The target is acyl carrier protein from Enterobacteriaceae.

Target sequence: MSVDDVKKSVFEILSEAKDIEISAINDDLLIEQLELDSLDLVEVVVMAKKKFGVTIVAEDFKDCVTVGHLCDIISKKKV

Starting antibody Fv (heavy chain H: and light chain L:, each numbered sequentially; unprefixed residues are the target's): VH: EVQLVESGGGLMRPGGSLKLSCAASGFTLSEYLMSWVRQTPEKRLEWVAYIGRRPDLTYYADTEKGRFTISRDNAKNTLYLQLSSLKIEDTAMYYCVRDAYFDDPEYYWGQGTSVTVSS VL: DIKMTQSPSSMYASLGERVTFTCKASQDIKNYVSWFQQRPGKSPKTLIYRTSNLADGVPSRFSGSGSGQDYSLTISSLEYEDMGVYFCLQGYQIPSTFGGGTKLELK

All structures and outcomes here are computed predictions, and none has been confirmed by experiment.

## Variant 1: H:G52T

With H:G52T in CDR-H2, predicted binding is stronger. Glycine has no side chain and only grazes Glu43, whereas threonine reaches Val46 on a target helix. Nearby, H:Arg53 trades its salt bridge with Asp37 for one with Glu43. The gain probably comes from filling empty space beside a hydrophobic residue. This variant becomes the baseline.

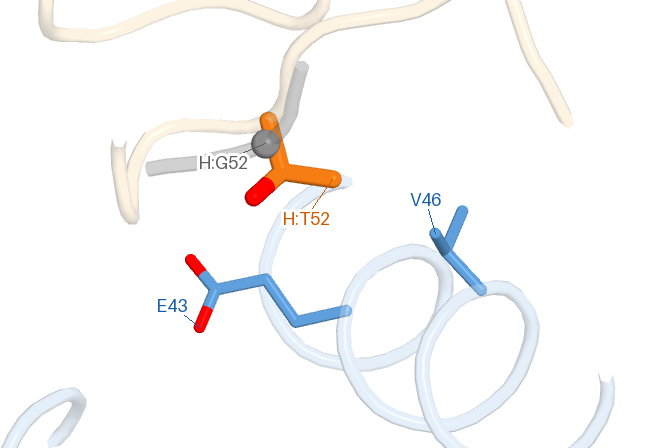
H:G52T near Glu43 and Val46, with the old side chain in gray, the new one in orange and target residues in blue. Here and below, any dashes link polar atoms that lie close in one sampled model; the discussion ignores those that don't recur across predictions.

## Variant 2: H:L33V and H:R53K

Combining H:L33V in CDR-H1 with H:R53K in CDR-H2 is computed to be unfavorable. The shorter H:Val33 still meets Val42. H:Arg53 forms salt bridges with both Asp40 and Glu43, but lysine keeps only the first, meeting Glu43 through a backbone hydrogen bond instead. Arginine's broad charged group may span these acids better, though neither swap is tested alone. Both are dropped.

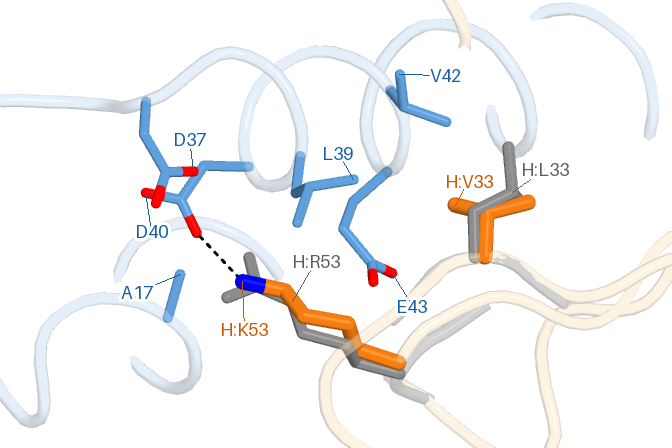
H:L33V and H:R53K with Asp37, Leu39, Asp40, Val42 and Glu43.

## Variant 3: H:T58Y

H:T58Y in CDR-H2 leaves predicted binding essentially unchanged. Threonine hydrogen-bonds to Lys50, while tyrosine simply rests against it, and H:Asp56 also loses its backbone hydrogen bond to that lysine. New contacts elsewhere, including a hydrogen bond from H:Asp104 to Ser38, may offset these losses. The baseline keeps threonine.

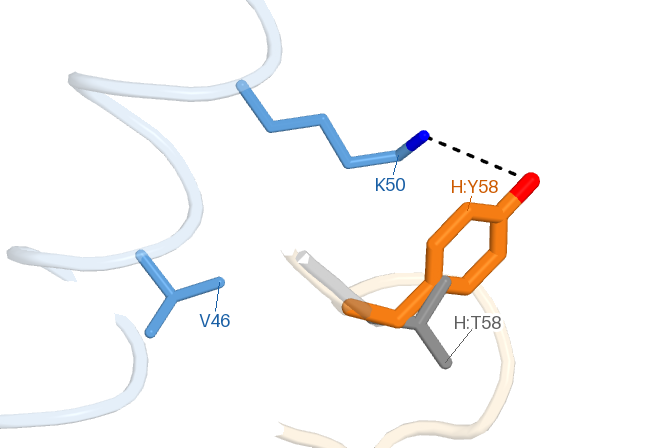
H:T58Y beside Val46 and Lys50.

## Variant 4: L:Q93I

The CDR-L3 swap L:Q93I scores level with the baseline. Glutamine lies against Thr55 in a target loop, and isoleucine touches both Thr55 and Val57. A hydrophobic side chain is a reasonable partner for valine, yet the added contact brings no clear benefit, and glutamine stays.

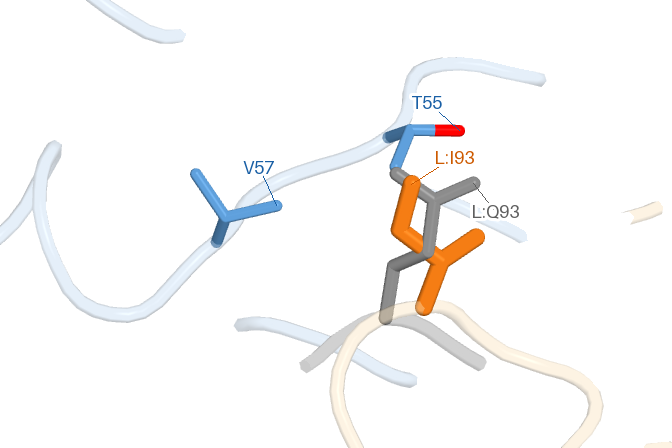
L:Q93I next to Thr55 and Val57.

## Variant 5: H:Y59F and H:D104T

When H:Y59F in CDR-H2 is paired with H:D104T in CDR-H3, predicted binding is about the same. Phenylalanine lies along Lys49 and Lys50 as tyrosine does, and H:104 only brushes Ser38 as either aspartate or threonine. Neither the lost hydroxyl nor the lost charge appears to do much work here. Neither swap is kept.

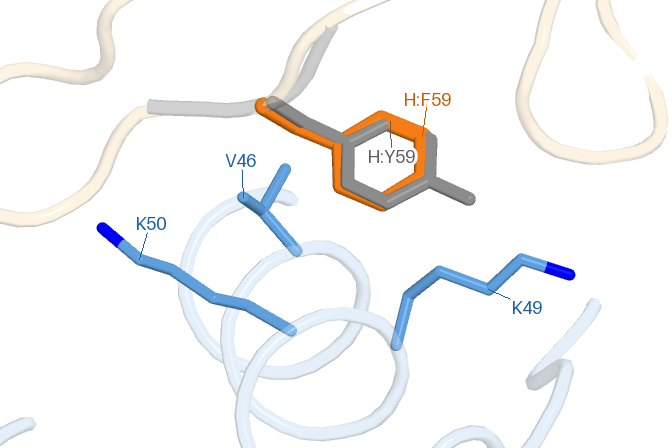
H:Y59F with Val46, Lys49 and Lys50.

## Variant 6: H:F102Y and L:I94F

With H:F102Y in CDR-H3 and L:I94F in CDR-L3, predicted binding is much weaker. H:Phe102 sits among Ser38, Leu41, Val45, Val57, Ala58 and Phe61, a largely hydrophobic pocket, and tyrosine holds on to only Ala58 and Phe61. L:Phe94 retains isoleucine's contacts with Val45, Val46 and Lys49.

The pocket may have no room for a polar hydroxyl, but the bulkier ring at L:94 could also contribute. The pair is discarded.

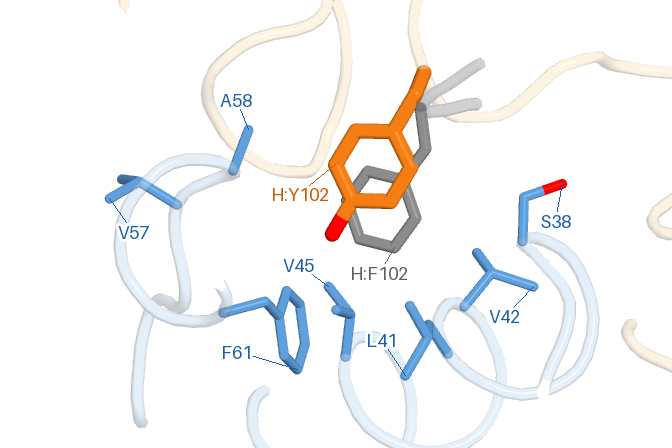
H:F102Y among Ser38, Leu41, Val42, Val45, Val57, Ala58 and Phe61.

## Variant 7: H:Y32L

H:Y32L in CDR-H1 has little effect on predicted binding. Tyrosine leans on Leu39, which the shorter leucine hardly reaches, while H:Phe102 picks up a contact with Val42. The ring's contact with Leu39 seems dispensable, but removing it gains nothing, so tyrosine remains.

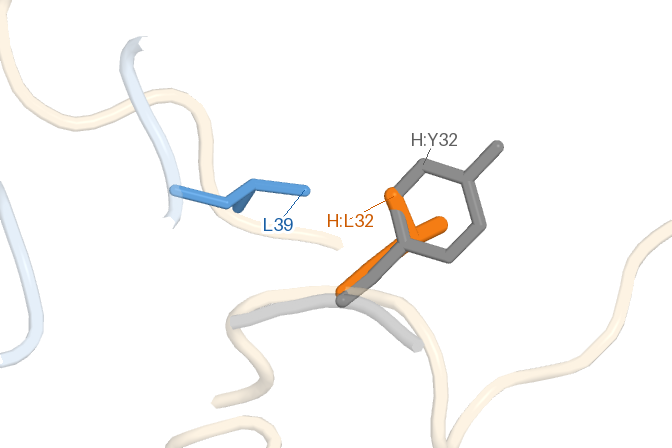
H:Y32L beside Leu39.

## Variant 8: H:R54K and H:P105D

Together, H:R54K in CDR-H2 and H:P105D in CDR-H3 score above the baseline. H:Arg54 touches Ile13 and Glu43 and forms a salt bridge with Glu16. Lysine instead runs along Glu16, pairs with Asp19 in a target loop and makes a backbone hydrogen bond to Glu43. Its neighbors adjust: H:Arg53 regains Asp37 and H:Pro55 meets Ile13.

H:105 has no lasting contact with the target before or after. A better fit of CDR-H2 to this acidic surface is a plausible explanation, but an indirect effect of H:Asp105 cannot be excluded. Both swaps enter the baseline.

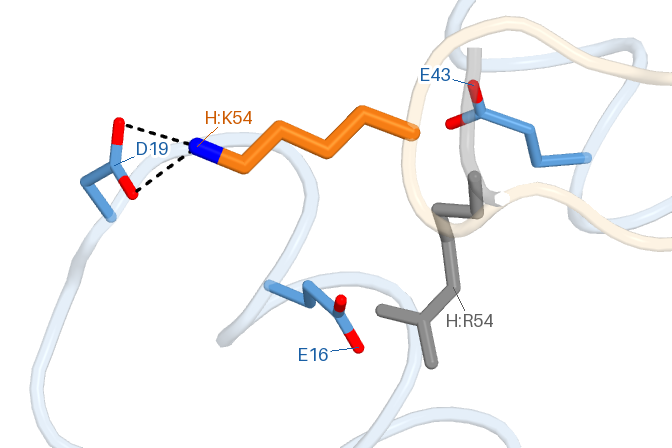
H:R54K with Glu16, Asp19 and Glu43, with the old binder superimposed on the new pose.

## Variant 9: H:Y59F

Made alone on the updated baseline, H:Y59F leaves predicted binding unchanged. Either ring contacts Lys49, although L:Ile94 slips away from Val46 in the variant. Lysine's long carbon chain offers a nonpolar surface, which may be why the hydroxyl is unnecessary. Tyrosine is retained.

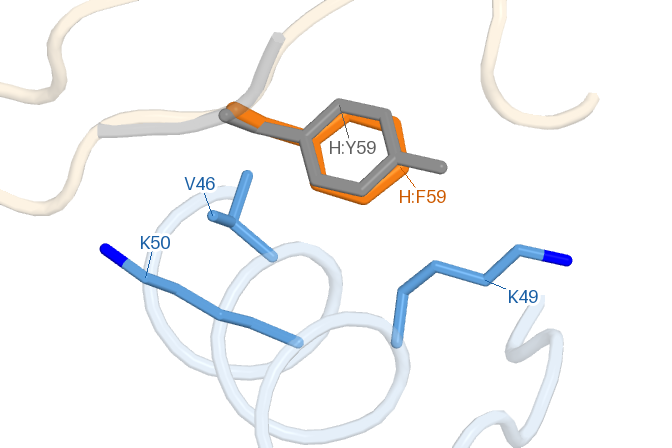
H:Y59F near Val46, Lys49 and Lys50.

## Variant 10: H:Y59L and L:Y92D

Predicted binding holds roughly steady with H:Y59L and the CDR-L3 swap L:Y92D. H:Leu59 keeps Lys49 and adds Lys50, while L:Asp92 meets Val57 as tyrosine does. Elsewhere, L:Ile94 loses Val46 and Lys49, and H:Arg53 loses its backbone hydrogen bond to Glu43. Unless the swaps offset each other, neither position needs an aromatic ring. The baseline stands.

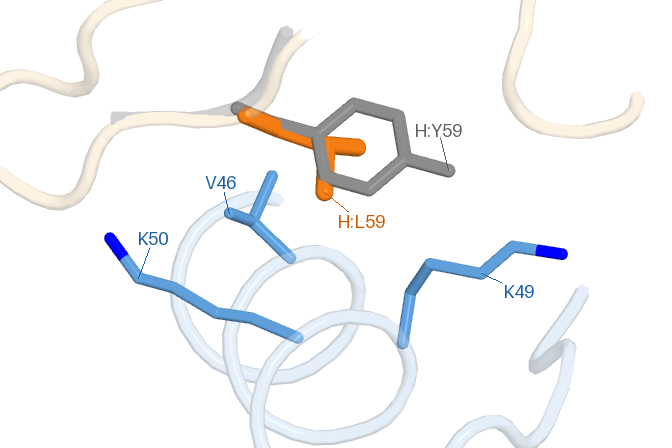
H:Y59L alongside Val46, Lys49 and Lys50.

## Variant 11: H:F102L

The single swap H:F102L is computed to be favorable. In the current baseline, phenylalanine contacts Leu41 and Ala58. Leucine keeps both and adds Val42, and the adjacent H:Asp103 gains a hydrogen bond to Ser38. A smaller, more flexible hydrophobic side chain probably settles between these helical residues more easily, letting CDR-H3 sit better. Leucine joins the baseline.

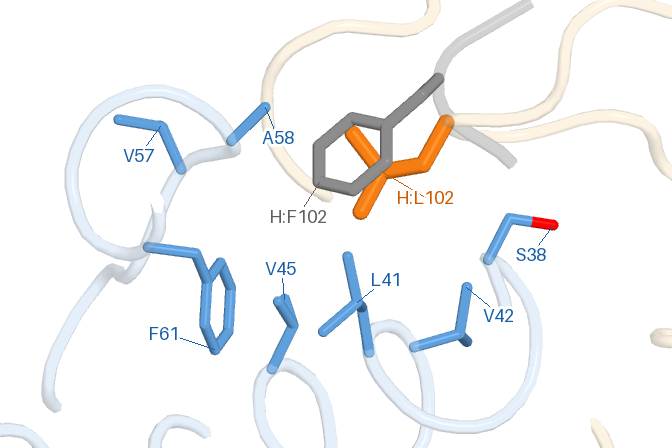
H:F102L with Ser38, Leu41, Val42, Val45, Val57, Ala58 and Phe61.

## Variant 12: H:Y101F

For H:Y101F in CDR-H3, predicted binding is effectively unchanged. Both rings cover Val42 and Val45. Valine side chains cannot form hydrogen bonds, so the ring presumably supplies the useful contact with or without its hydroxyl. The swap is not adopted.

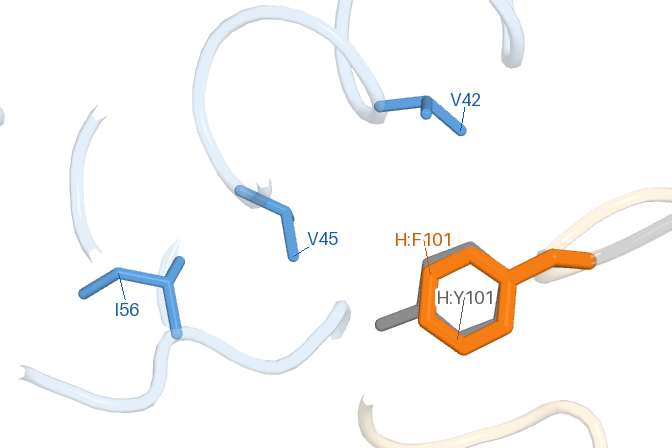
H:Y101F near Val42, Val45 and Ile56.

## Variant 13: H:P55L and H:L102V

With H:P55L in CDR-H2 and H:L102V in CDR-H3, predicted binding is reduced. H:Leu55 preserves proline's contacts with Ile13, Glu16 and Glu43 and adds a backbone hydrogen bond to Glu43, but H:Lys54 loses its salt bridge with Asp19.

H:Val102 gives up Leu41 and Val42 and only skims Ser38 and Ala58. Its neighbors suffer too, as H:Tyr101 leaves Val45 and H:Asp103 loses its hydrogen bond to Ser38. Valine looks too short for the pocket, though this pair cannot show how much each swap costs. Both are set aside.

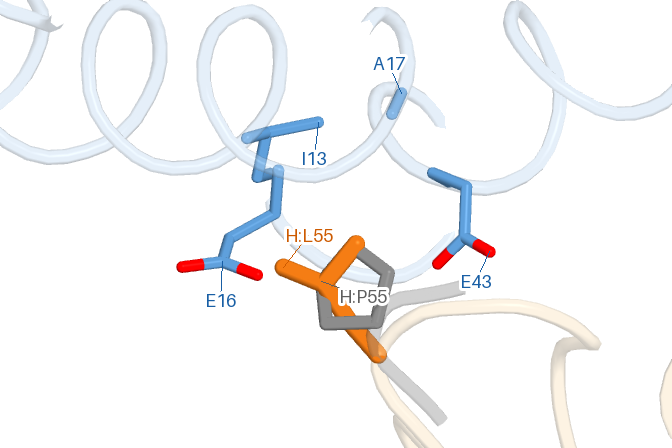
H:P55L with Ile13, Glu16, Ala17 and Glu43.

## Variant 14: H:P55L

On its own, H:P55L scores below the baseline. Leucine again touches Ile13, Glu16 and Glu43 and gains the backbone hydrogen bond, so the contacts do not explain the decline. Proline restricts backbone motion and may hold CDR-H2 in a useful shape. This result also means that the previous loss cannot be pinned on H:Val102. Proline stays.

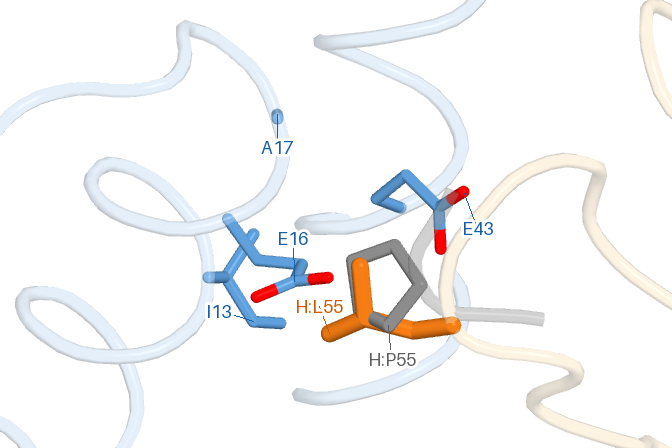
H:P55L alone, beside Ile13, Glu16, Ala17 and Glu43.

## Variant 15: H:P55R

H:P55R is computed to be strongly unfavorable. Arginine keeps the Ile13 contact and forms salt bridges with Glu12 and Glu16, but no longer sits against Glu43. Meanwhile, H:Lys54 loses Asp19 and H:Leu57 loses Val46. As with leucine, a larger residue may disturb a turn that suits compact, rigid proline, and the new charge pairs do not compensate. The baseline is unaltered.

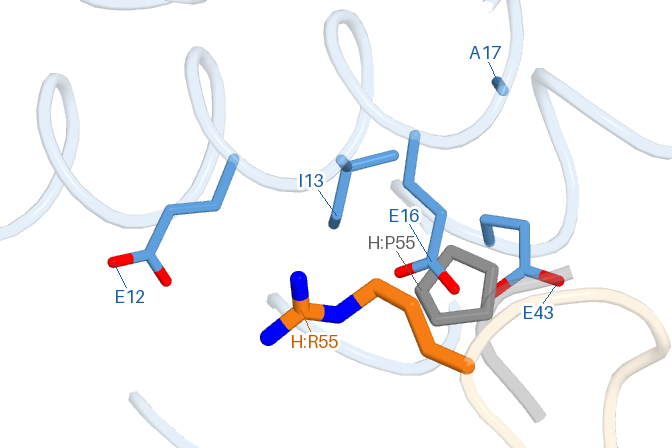
H:P55R with Glu12, Ile13, Glu16, Ala17 and Glu43.

## Variant 16: L:Y92L

After L:Y92L, predicted binding is neither clearly stronger nor weaker. Leucine takes over tyrosine's contact with Val57. Since aspartate also makes this contact in variant 10, the position appears to ask little of its side chain. Tyrosine is left in place.

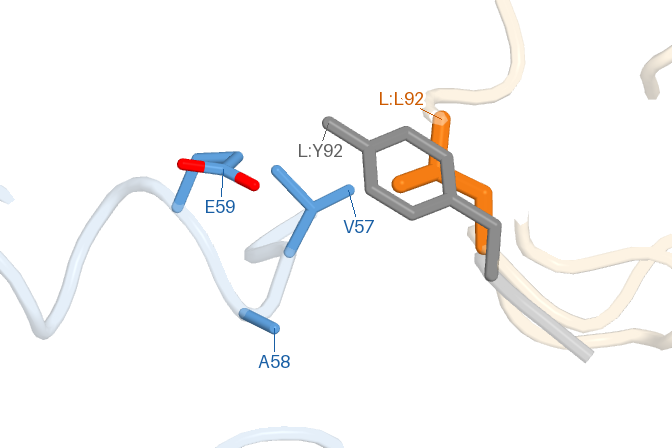
L:Y92L near Val57, Ala58 and Glu59.

## Variant 17: L:K30R

L:K30R in CDR-L1 scores about even with the baseline. Lysine lies against Glu59, and arginine adds a salt bridge to that contact. A charge pair exposed to water often yields little net energy, which may be the case here. Lysine is kept.

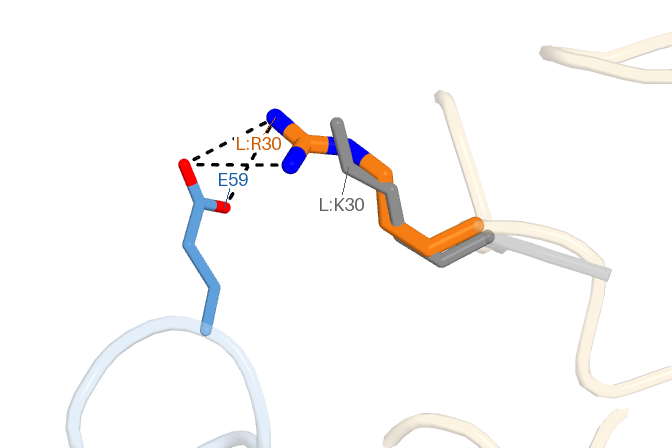
L:K30R beside Glu59.

## What the target wants

The best design is variant 11, which carries H:G52T, H:R54K, H:F102L and H:P105D. Its predicted binding is much stronger than that of the starting design, and its interface is modelled with confidence.

Final sequence: VH: EVQLVESGGGLMRPGGSLKLSCAASGFTLSEYLMSWVRQTPEKRLEWVAYITRKPDLTYYADTEKGRFTISRDNAKNTLYLQLSSLKIEDTAMYYCVRDAYLDDDEYYWGQGTSVTVSS VL: DIKMTQSPSSMYASLGERVTFTCKASQDIKNYVSWFQQRPGKSPKTLIYRTSNLADGVPSRFSGSGSGQDYSLTISSLEYEDMGVYFCLQGYQIPSTFGGGTKLELK

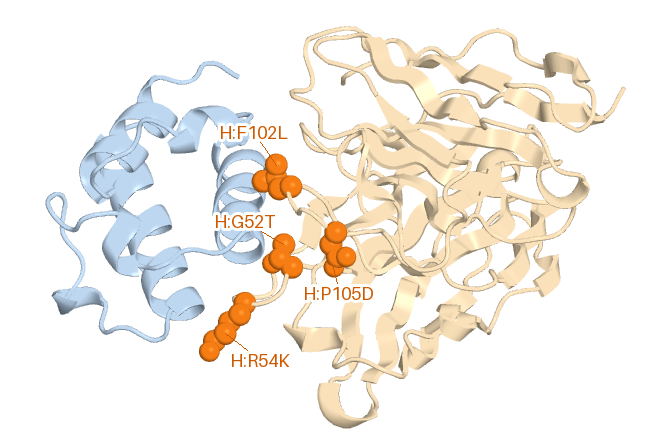
The final complex, with the target in pale blue, the binder in pale orange and the side chains that differ from the start as orange spheres.

The predictions favor nonpolar coverage of the target helix bearing Leu41, Val42, Val45 and Val46. Leucine is the preferred residue among those tried at H:102, where it also reaches Ala58. Threonine at H:52 meets Val46 and hydrogen-bonds to Glu43, and either tyrosine or phenylalanine serves at H:101. H:Leu33, H:Leu57 and L:Ile94 complete this hydrophobic surface.

The target's acidic residues are matched by positive charges in CDR-H2, with H:Arg53 facing Asp37 and Asp40 and H:Lys54 facing Asp19, although both preferences rest on paired swaps. Next to them, the predictions favor keeping proline at H:55.

The clearest swaps to avoid are leucine and especially arginine at H:55. Tyrosine or valine at H:102, phenylalanine at L:94, valine at H:33 and lysine at H:53 are suspect, but appear only in unfavorable pairs. The swaps tried at H:32, H:58, H:59, H:104, L:30, L:92 and L:93 make little predicted difference, even when they add a contact or a salt bridge.